Interviewer: A leucine on a helix, near a glycine-rich loop and several acidic side chains, marks our site on the nucleoid-associated protein Oter_2776 from Verrucomicrobiota. The binder is a nanobody, numbered sequentially along its chain.

The target sequence: MAGVGKLLKQAQKMQRGIEALQAQLEAKEIDVTAGGGAVKIKVSGSGKFLALSLDSEFLKEDAKLVSDTLLAAIQDAAKQAKDYNDAEMQKVTSAFQVPGFM

The starting nanobody: QWQLVESGGGLVQAGGSLRLSCTASGFTVRTYAMAWYRQTAGNEREWVAFIRPNGSIYYAKSVKGRFTISRDNAKNTVYLQMNSLKPEDTAVYYCATSKEPIGYPRSFDYWGQGTPVTVSS

Predicted starting complex, target first:
């Protein structure tokens, strides 16, 4: 009983830490720019795209150049959000790794 | 220190061809967007062509179908093959790069000295 109760409390504490992390990730905002400011993107730490701003002169370029540049900016924003997410998740999960538990 | 050195400019008759070269030092041409610009007297530099790290290539409308940009990563060099040259292609041609990984005409801010091209009628 005592060993099982201790494991259950540790699992519950880790679950609450993950839930707090998810809230933190959603609240974090990451700003990304590309093409000398032609494209500006805001994405959350959870990977939700929040805003997109395009320079008016950029919109006058050939459709392929506009599309390729925008896609590259989106991929960069997604990667930055993922890197933030992974780094913060590692901090939470490593905090519950104590000797004698494993 | 980043440096760009252009070569291959000269005098050519209309309808002719030239190949410009841009050798980079201080960085790897594969890593950054590389561009060719040109400038006629009394005018601002205009982009001609650029190539992104992933190999995507873009041309200005005035040269599309006549000019070809390419790169040789082993020689750390970018080329501009100019075919079917017209007198209006007369300009000083510049090689350019940017520290931004996504190249766009506004972002190019490192320049070579330029190589003059004259196309006679």
């Amino acid at each position: 009983m005592a060993g099982v109760g201790k494991l259950l409390k540790q699992a519950q504490k880790m679950q609450r830490g993950i839930e707090a992390l998810q809230a933190q990730l959603e609240a974090k905002e990451i700003d990304v720019t590309a093409g000398g400011g032609a494209v500006k993107i805001k994405v959350s730490g959870s990977g939700k795209f929040l805003a997109l701003s395009l320079d008016s002169e950029f919109l006058k370029e050939d459709a392929k150049l506009v599309s390729d540049t925008l896609l590259a900016a989106i991929q960069d924003a997604a990667k930055q959000a993922k890197d933030y997410n992974d780094a913060e998740m590692q901090k939470v999960t490593s905090a519950f790794q104590v000797p004698g538990f494993m | 220190q980043w440096q760009l050195v252009e070569s291959g400019g000269g005098l050519v008759q209309a309808g002719g061809s030239l190949r410009l070269s841009c050798t980079a030092s201080g960085f790897t041409v594969r890593t950054y967007a590389m561009a060719w610009y040109r400038q006629t007297a009394g005018n601002e530099r205009e982009w001609v062509a650029f190539i992104r790290p992933n190999g995507s290539i873009y041309y200005a409308k005035s040269v599309k179908g006549r000019f070809t940009i390419s790169r040789d990563n082993a020689k750390n060099t970018v080329y501009l093959q100019m075919n079917s040259l017209k007198p209006e292609d007369t300009a000083v041609y510049y090689c350019a790069t940017s520290k931004e990984p996504i190249g766009y005409p506004r972002s190019f801010d490192y320049w070579g000295q330029g190589t003059p091209v004259t196309v006679s009628s």

How do they meet?

Designer: All structures and binding changes here are computed predictions, not observations. In the nanobody's CDR2, Phe50 and Tyr58 cover that leucine, target Leu65, while Tyr58 and Arg52 hydrogen-bond to target Asp68 and Thr69, respectively. CDR3 spans the helix and the target's Gly35 loop.

Interviewer: Does the Y58R+E100Q mutant enhance binding?

Designer: No, it sharply reduces predicted binding. Binder Tyr58 normally rests on target Leu65 and Asp68, and binder Glu100 hydrogen-bonds to the glycine loop's backbone. The mutant cannot be placed reliably, and neither swap can be blamed alone.

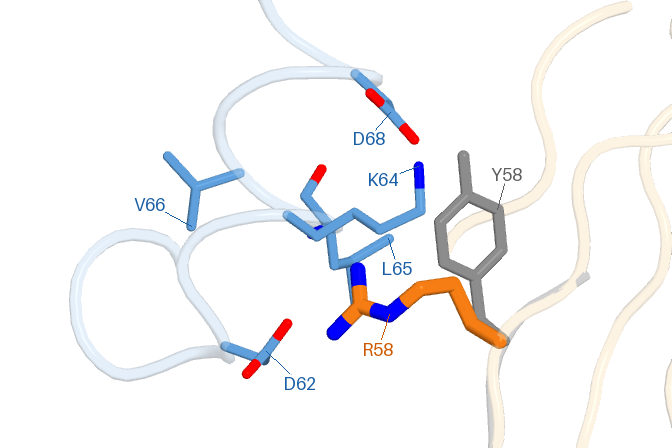
Y58R laid onto the earlier pose near target Lys64, Leu65 and Asp68, with the old side chain gray, the new one orange and target residues blue. Here and below, any dashes link polar atoms that lie close in one sampled model; only those that persist from model to model count as bonds in the text.

Interviewer: Is the effect of R52T on affinity positive, negative, or null?

Designer: Strongly negative, in the prediction. Binder Arg52 lies against target Thr69 and hydrogen-bonds to it, whereas threonine yields no dependable pose. It is probably too short to reach.

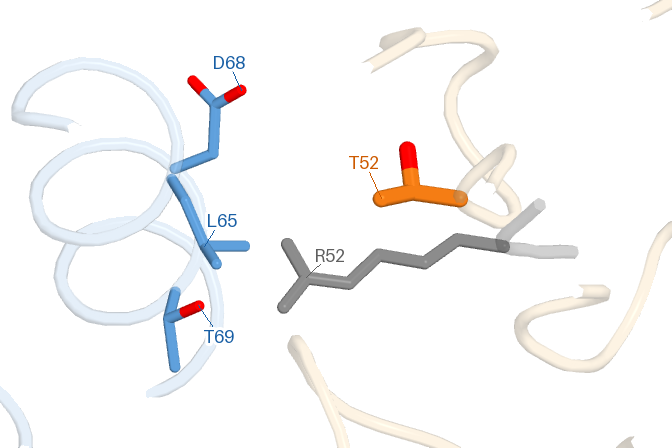
R52T beside target Leu65, Asp68 and Thr69.

Interviewer: Claim: F50Y binds better than the running best, still our starting design. Agree or disagree?

Designer: Disagree; it is predicted to bind worse. Binder Phe50 makes a hydrophobic contact with target Leu65, where an added hydroxyl may be hard to accommodate. The mutant's placement is too uncertain to confirm that.

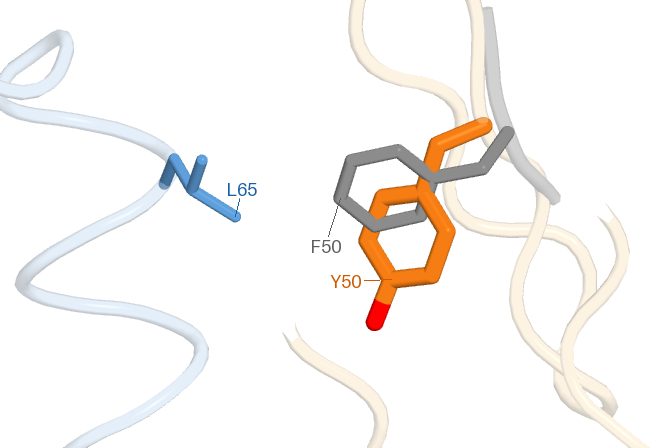
F50Y beside target Leu65.

Interviewer: Does G103A enhance binding?

Designer: Yes, predicted binding improves, making this the running best. Neither residue at this CDR3 position steadily touches the target. Elsewhere, framework Trp47 gains a hydrogen bond to target Glu61, and binder Ile102 a backbone bond to target Gly35, while binder Glu100 and Tyr104 lose some contact. Alanine, being less flexible, may favor a useful loop shape.

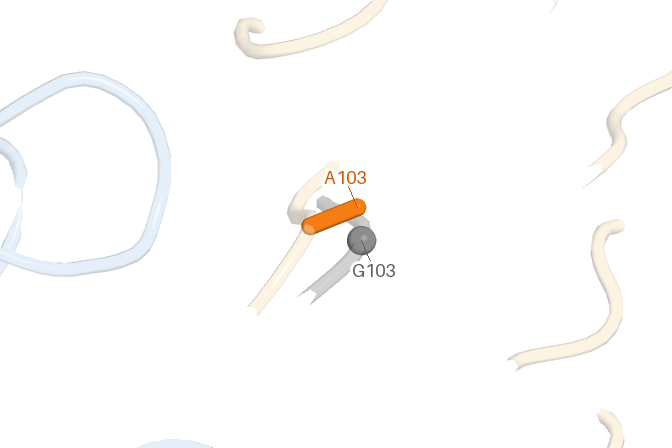
G103A, with no target residue close enough to draw.

Interviewer: Is I102L+S107H positive, negative, or null?

Designer: Very negative for computed affinity. Both CDR3 positions keep their contacts: Leu102 with target Ala34, Gly35 and Ala72, and His107 with target Gly36. However, binder Tyr104 and Pro105 lose contacts on the target's helices. The new shapes may displace the loop, though the contacts hardly explain so large a drop.

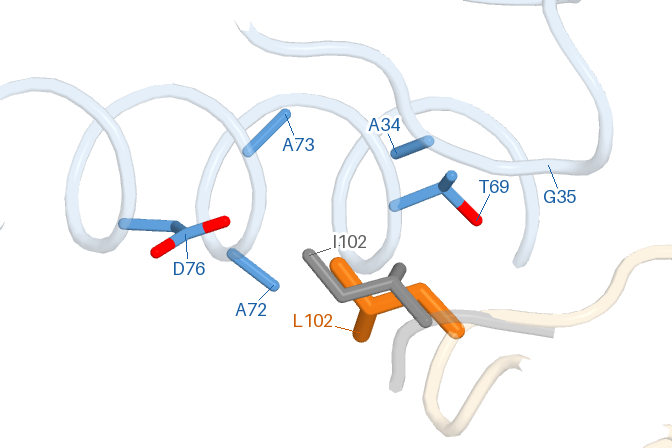
I102L among target Ala34, Gly35, Ala72 and Ala73.

Interviewer: Claim: R52H beats the running best. Agree?

Designer: Disagree; modelled binding is far worse, with no trustworthy pose. Histidine can form hydrogen bonds but, like threonine, presumably lacks arginine's reach toward target Thr69. It is also mostly uncharged, which may matter on this acidic surface.

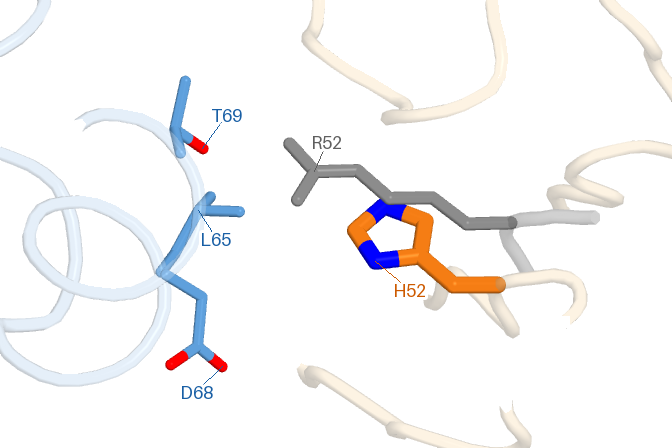
R52H near target Leu65, Asp68 and Thr69.

Interviewer: Does S107D strengthen binding?

Designer: No, it weakens predicted binding. Aspartate keeps serine's hydrogen bond to the backbone of target Gly36, but binder Glu100 loses its own bond there, and binder Trp47 leaves target Glu61. Extra negative charge may be unwelcome among so many acids.

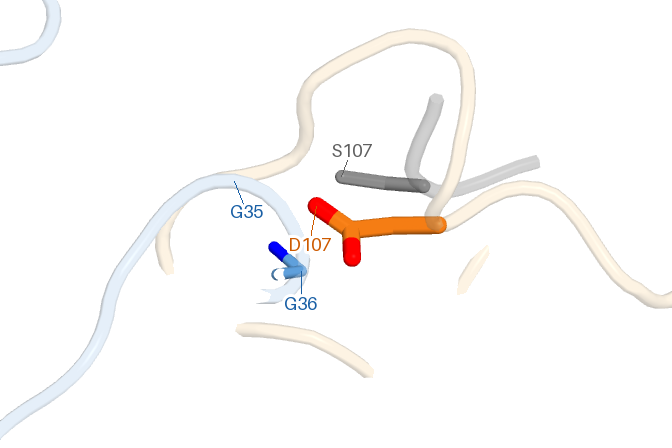
S107D beside target Gly35 and Gly36.

Interviewer: Is the effect of Y58A positive, negative, or null?

Designer: Heavily negative, as computed. Binder Tyr58 lies across target Lys64, Leu65 and Asp68, hydrogen-bonding to the aspartate. Alanine removes both ring and hydroxyl, and no convincing pose remains. As a lone swap, it shows that this tyrosine matters.

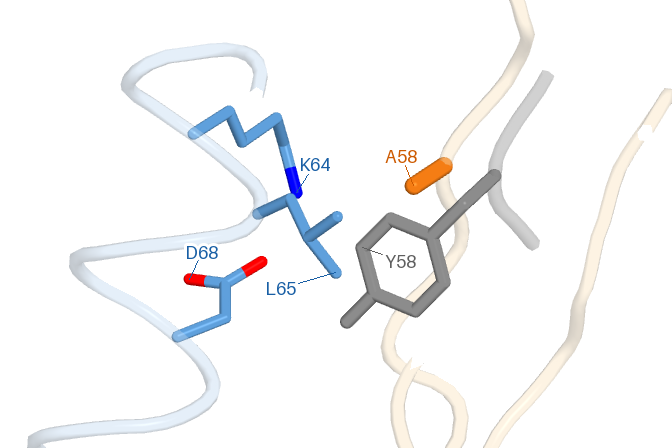
Y58A facing target Lys64, Leu65 and Asp68.

Interviewer: Claim: Y58K+R106L is the better binder. Agree or disagree?

Designer: Disagree; it is expected to bind far worse. Besides the tyrosine, it removes binder Arg106, which forms a salt bridge with target Asp55. No reliable structure emerges. Given Y58A, losing the ring could be enough, but the swaps are not separated here.

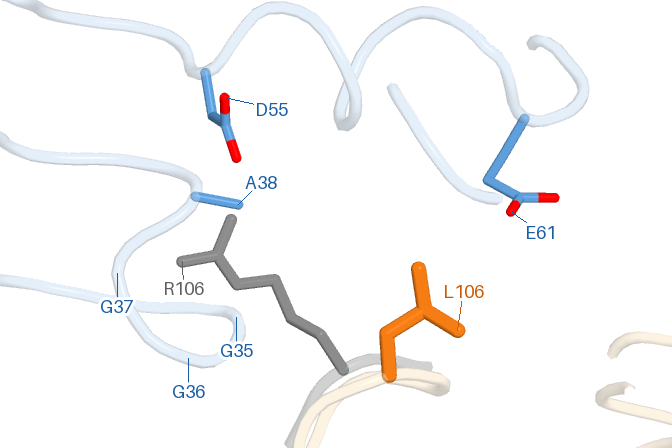
R106L laid onto the earlier pose near target Gly36, Asp55 and Glu61.

Interviewer: Does S107G enhance binding?

Designer: No, modelled binding falls. Binder Ser107 hydrogen-bonds to the backbone of target Gly36, while glycine only grazes that loop. Binder Tyr104 and Pro105 also give up some helix contacts, suggesting that serine helps hold CDR3 in position.

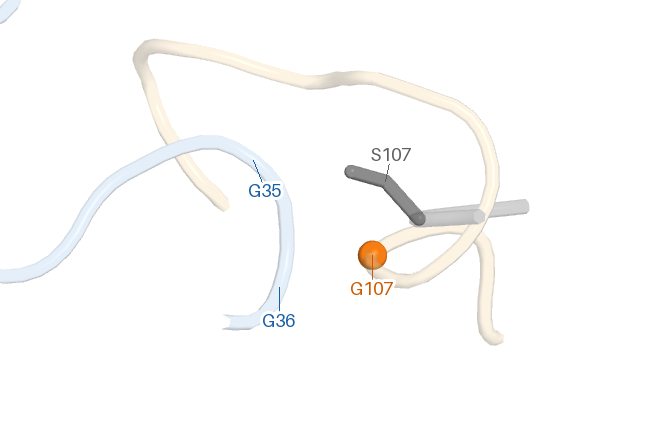
S107G next to target Gly35 and Gly36.

Interviewer: And E100L+Y104V: positive, negative, or null?

Designer: Roughly null in the prediction, so it is not kept. Binder Leu100 loses glutamate's bond to target Gly36. Binder Val104 still touches target Gly35 and Phe58, but lacks tyrosine's reach to Glu61, Leu65 and Thr69. Either those contacts add little or the swaps offset each other.

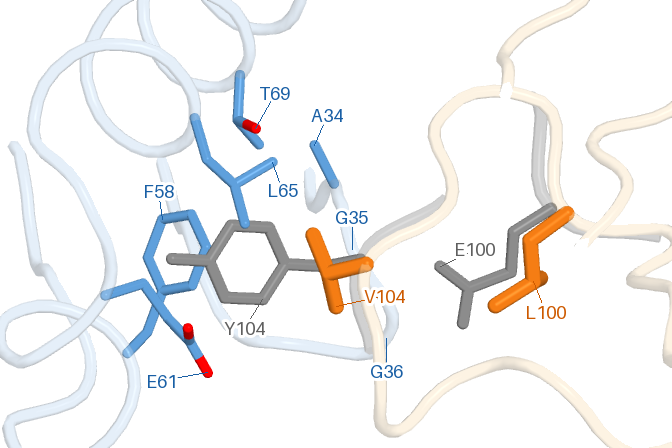
E100L+Y104V with target Gly35, Gly36, Phe58 and Leu65.

Interviewer: Claim: I57D+Y104R improves on the running best.

Designer: Disagree; predicted binding is much worse. Binder Asp57 makes a backbone hydrogen bond with target Lys64, which isoleucine only brushes. Binder Arg104 bonds to target Gly35 but leaves Glu61, Leu65 and Thr69, and binder Trp47 loses its hold too. The new bonds apparently cannot compensate, whichever swap is responsible.

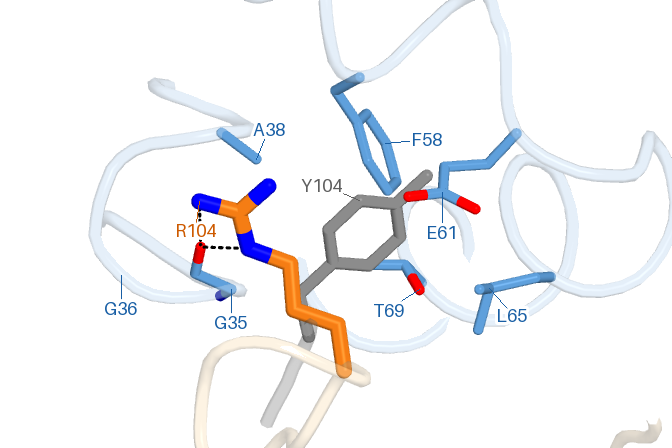
Y104R among target Gly35, Ala38, Phe58 and Leu65.

Interviewer: Does R106S improve binding?

Designer: No, computed binding is essentially unaltered, and arginine stays. Binder Ser106 gives up the salt bridge to target Asp55 and hydrogen-bonds to the backbone of target Gly35 instead of Gly36. The bridge seems dispensable, perhaps because water competes for those charges.

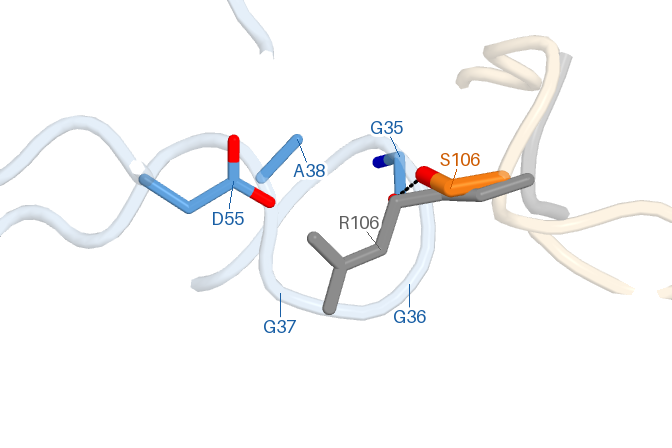
R106S near target Gly35, Gly36 and Asp55.

Interviewer: Is the effect of P101K+Y104G positive, negative, or null?

Designer: Positive for predicted affinity, so both swaps join G103A in the running best. Binder Pro101 has no steady contact, whereas Lys101 forms a salt bridge with target Asp76. Binder Gly104 sheds nearly all of tyrosine's contacts, while binder Glu100 gains contact with target Ala34 and Gly35. The new charge pair, a less crowded loop, or both could be responsible.

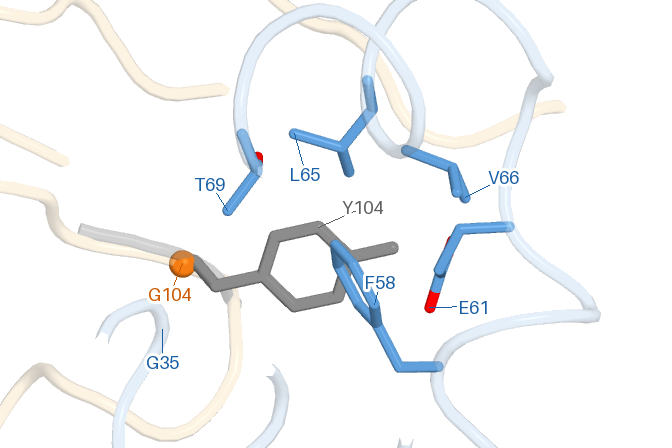
Y104G with target Gly35, Phe58, Glu61, Leu65 and Thr69.

Interviewer: Claim: R52N binds better than this new running best. Agree?

Designer: Disagree; it is modelled to bind worse. Binder Asn52 loses arginine's hold on target Thr69 and finds no steady replacement. As with threonine and histidine, polarity alone seems insufficient without arginine's length or charge.

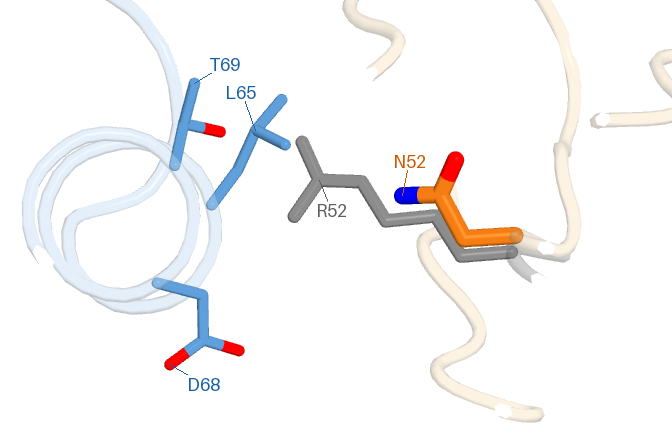
R52N facing target Leu65, Asp68 and Thr69.

Interviewer: Does Y58F+E100S enhance binding?

Designer: No, it reduces expected binding. Binder Phe58 preserves the ring's packing but cannot hydrogen-bond to target Asp68. Binder Ser100, shorter than glutamate, loses contact with target Ala34, Gly35 and Gly36. Either loss could account for the decline.

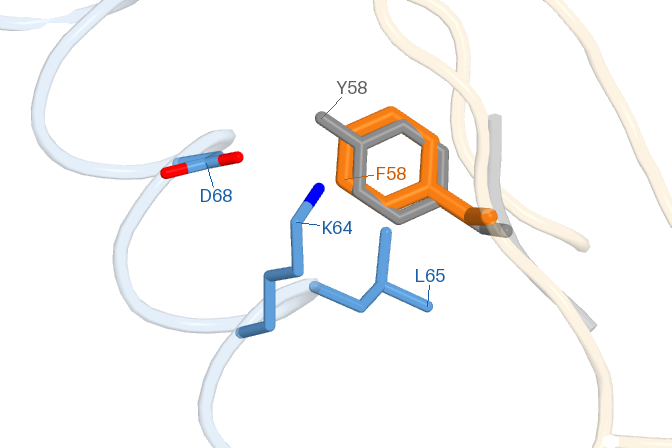
Y58F beside target Lys64, Leu65 and Asp68.

Interviewer: Is G104F positive, negative, or null?

Designer: Negative, by prediction. Where glycine just skims target Gly35, phenylalanine presses against it and against target Phe58, Glu61, Leu65 and Thr69. Yet binder Glu100 loses its packing on target Ala34. Bulk here may cost more in loop fit than the added contacts return.

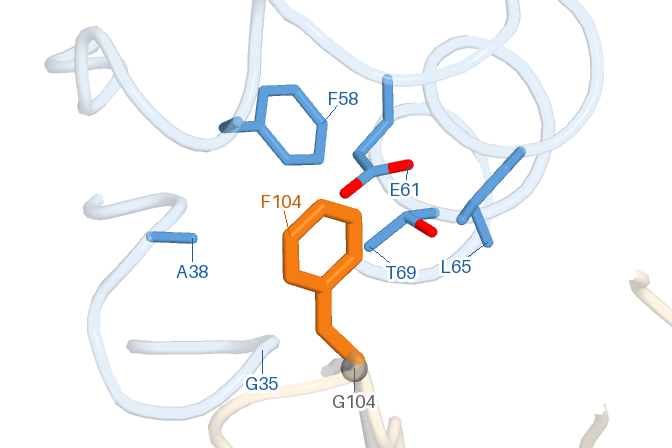
G104F among target Gly35, Phe58, Glu61, Leu65 and Thr69.

Interviewer: Claim: R106K outdoes the running best. Agree or disagree?

Designer: Disagree; predicted affinity is about equal, so the swap is not carried forward. Binder Lys106 keeps the charge but makes only glancing contact with target Asp55 and its surroundings. Like R106S, this suggests that the salt bridge contributes little.

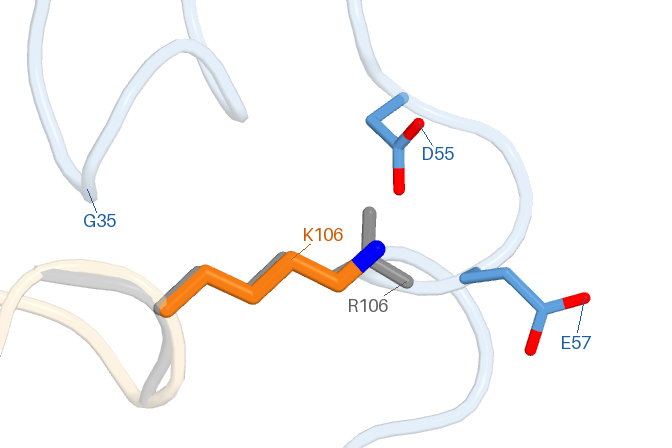
R106K near target Gly35, Asp55 and Glu57.

Interviewer: Does G104Y+R106T enhance binding?

Designer: No, computed binding drops steeply. Binder Tyr104 regains contact with target Phe58, Leu65 and Thr69, but the pose shifts, putting binder Thr106 against target Ala72 and Asp76 instead of Asp55. Binder Arg52 loses its packing on target Thr69, and binder Ser107 its bond to target Gly36. That rearrangement may explain the loss, though neither swap is isolated.

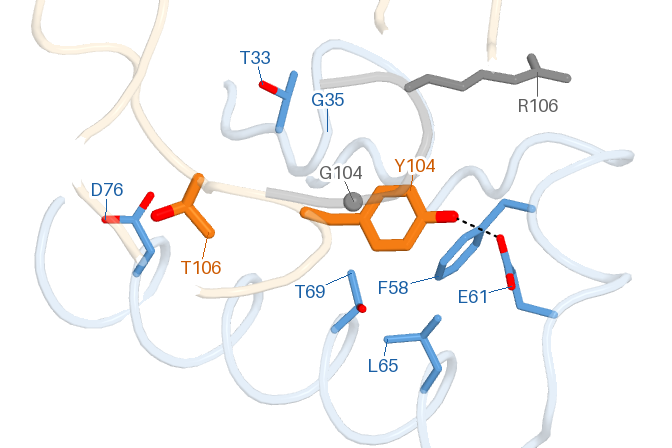
G104Y+R106T with target Gly35, Phe58, Leu65, Thr69 and Asp76.

Interviewer: Which design comes out best overall?

Designer: The one carrying P101K+G103A+Y104G, which has a confidently modelled interface and is predicted to bind far better than the start.

Its sequence: QWQLVESGGGLVQAGGSLRLSCTASGFTVRTYAMAWYRQTAGNEREWVAFIRPNGSIYYAKSVKGRFTISRDNAKNTVYLQMNSLKPEDTAVYYCATSKEKIAGPRSFDYWGQGTPVTVSS

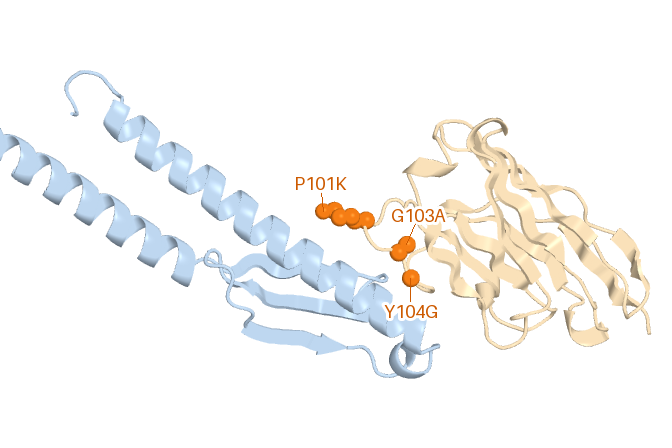
The whole final complex, with the target pale blue, the binder pale orange and the side chains changed by P101K+G103A+Y104G as orange spheres.

Interviewer: So what does this target want from a binder?

Designer: Along the helix, the predictions favor aromatic rings around target Leu65, supplied by binder Trp47, Phe50 and Tyr58, with hydrogen bonds to target Glu61 and Asp68. They also favor the long Arg52 reaching target Thr69.

At the glycine loop, they favor partners for the target's backbone: binder Glu100, Ser107 and the main chain of Ile102. In the same CDR3, they prefer alanine at 103, and glycine at 104 together with a Lys101 that reaches target Asp76. Binder position 106 is more forgiving, accepting serine or lysine.

The swaps to avoid are those that shorten binder Arg52, strip the ring from Tyr58, add a hydroxyl to Phe50, turn Ser107 into aspartate or glycine, or put a ring back at 104. On this surface, more contacts do not necessarily mean better predicted binding.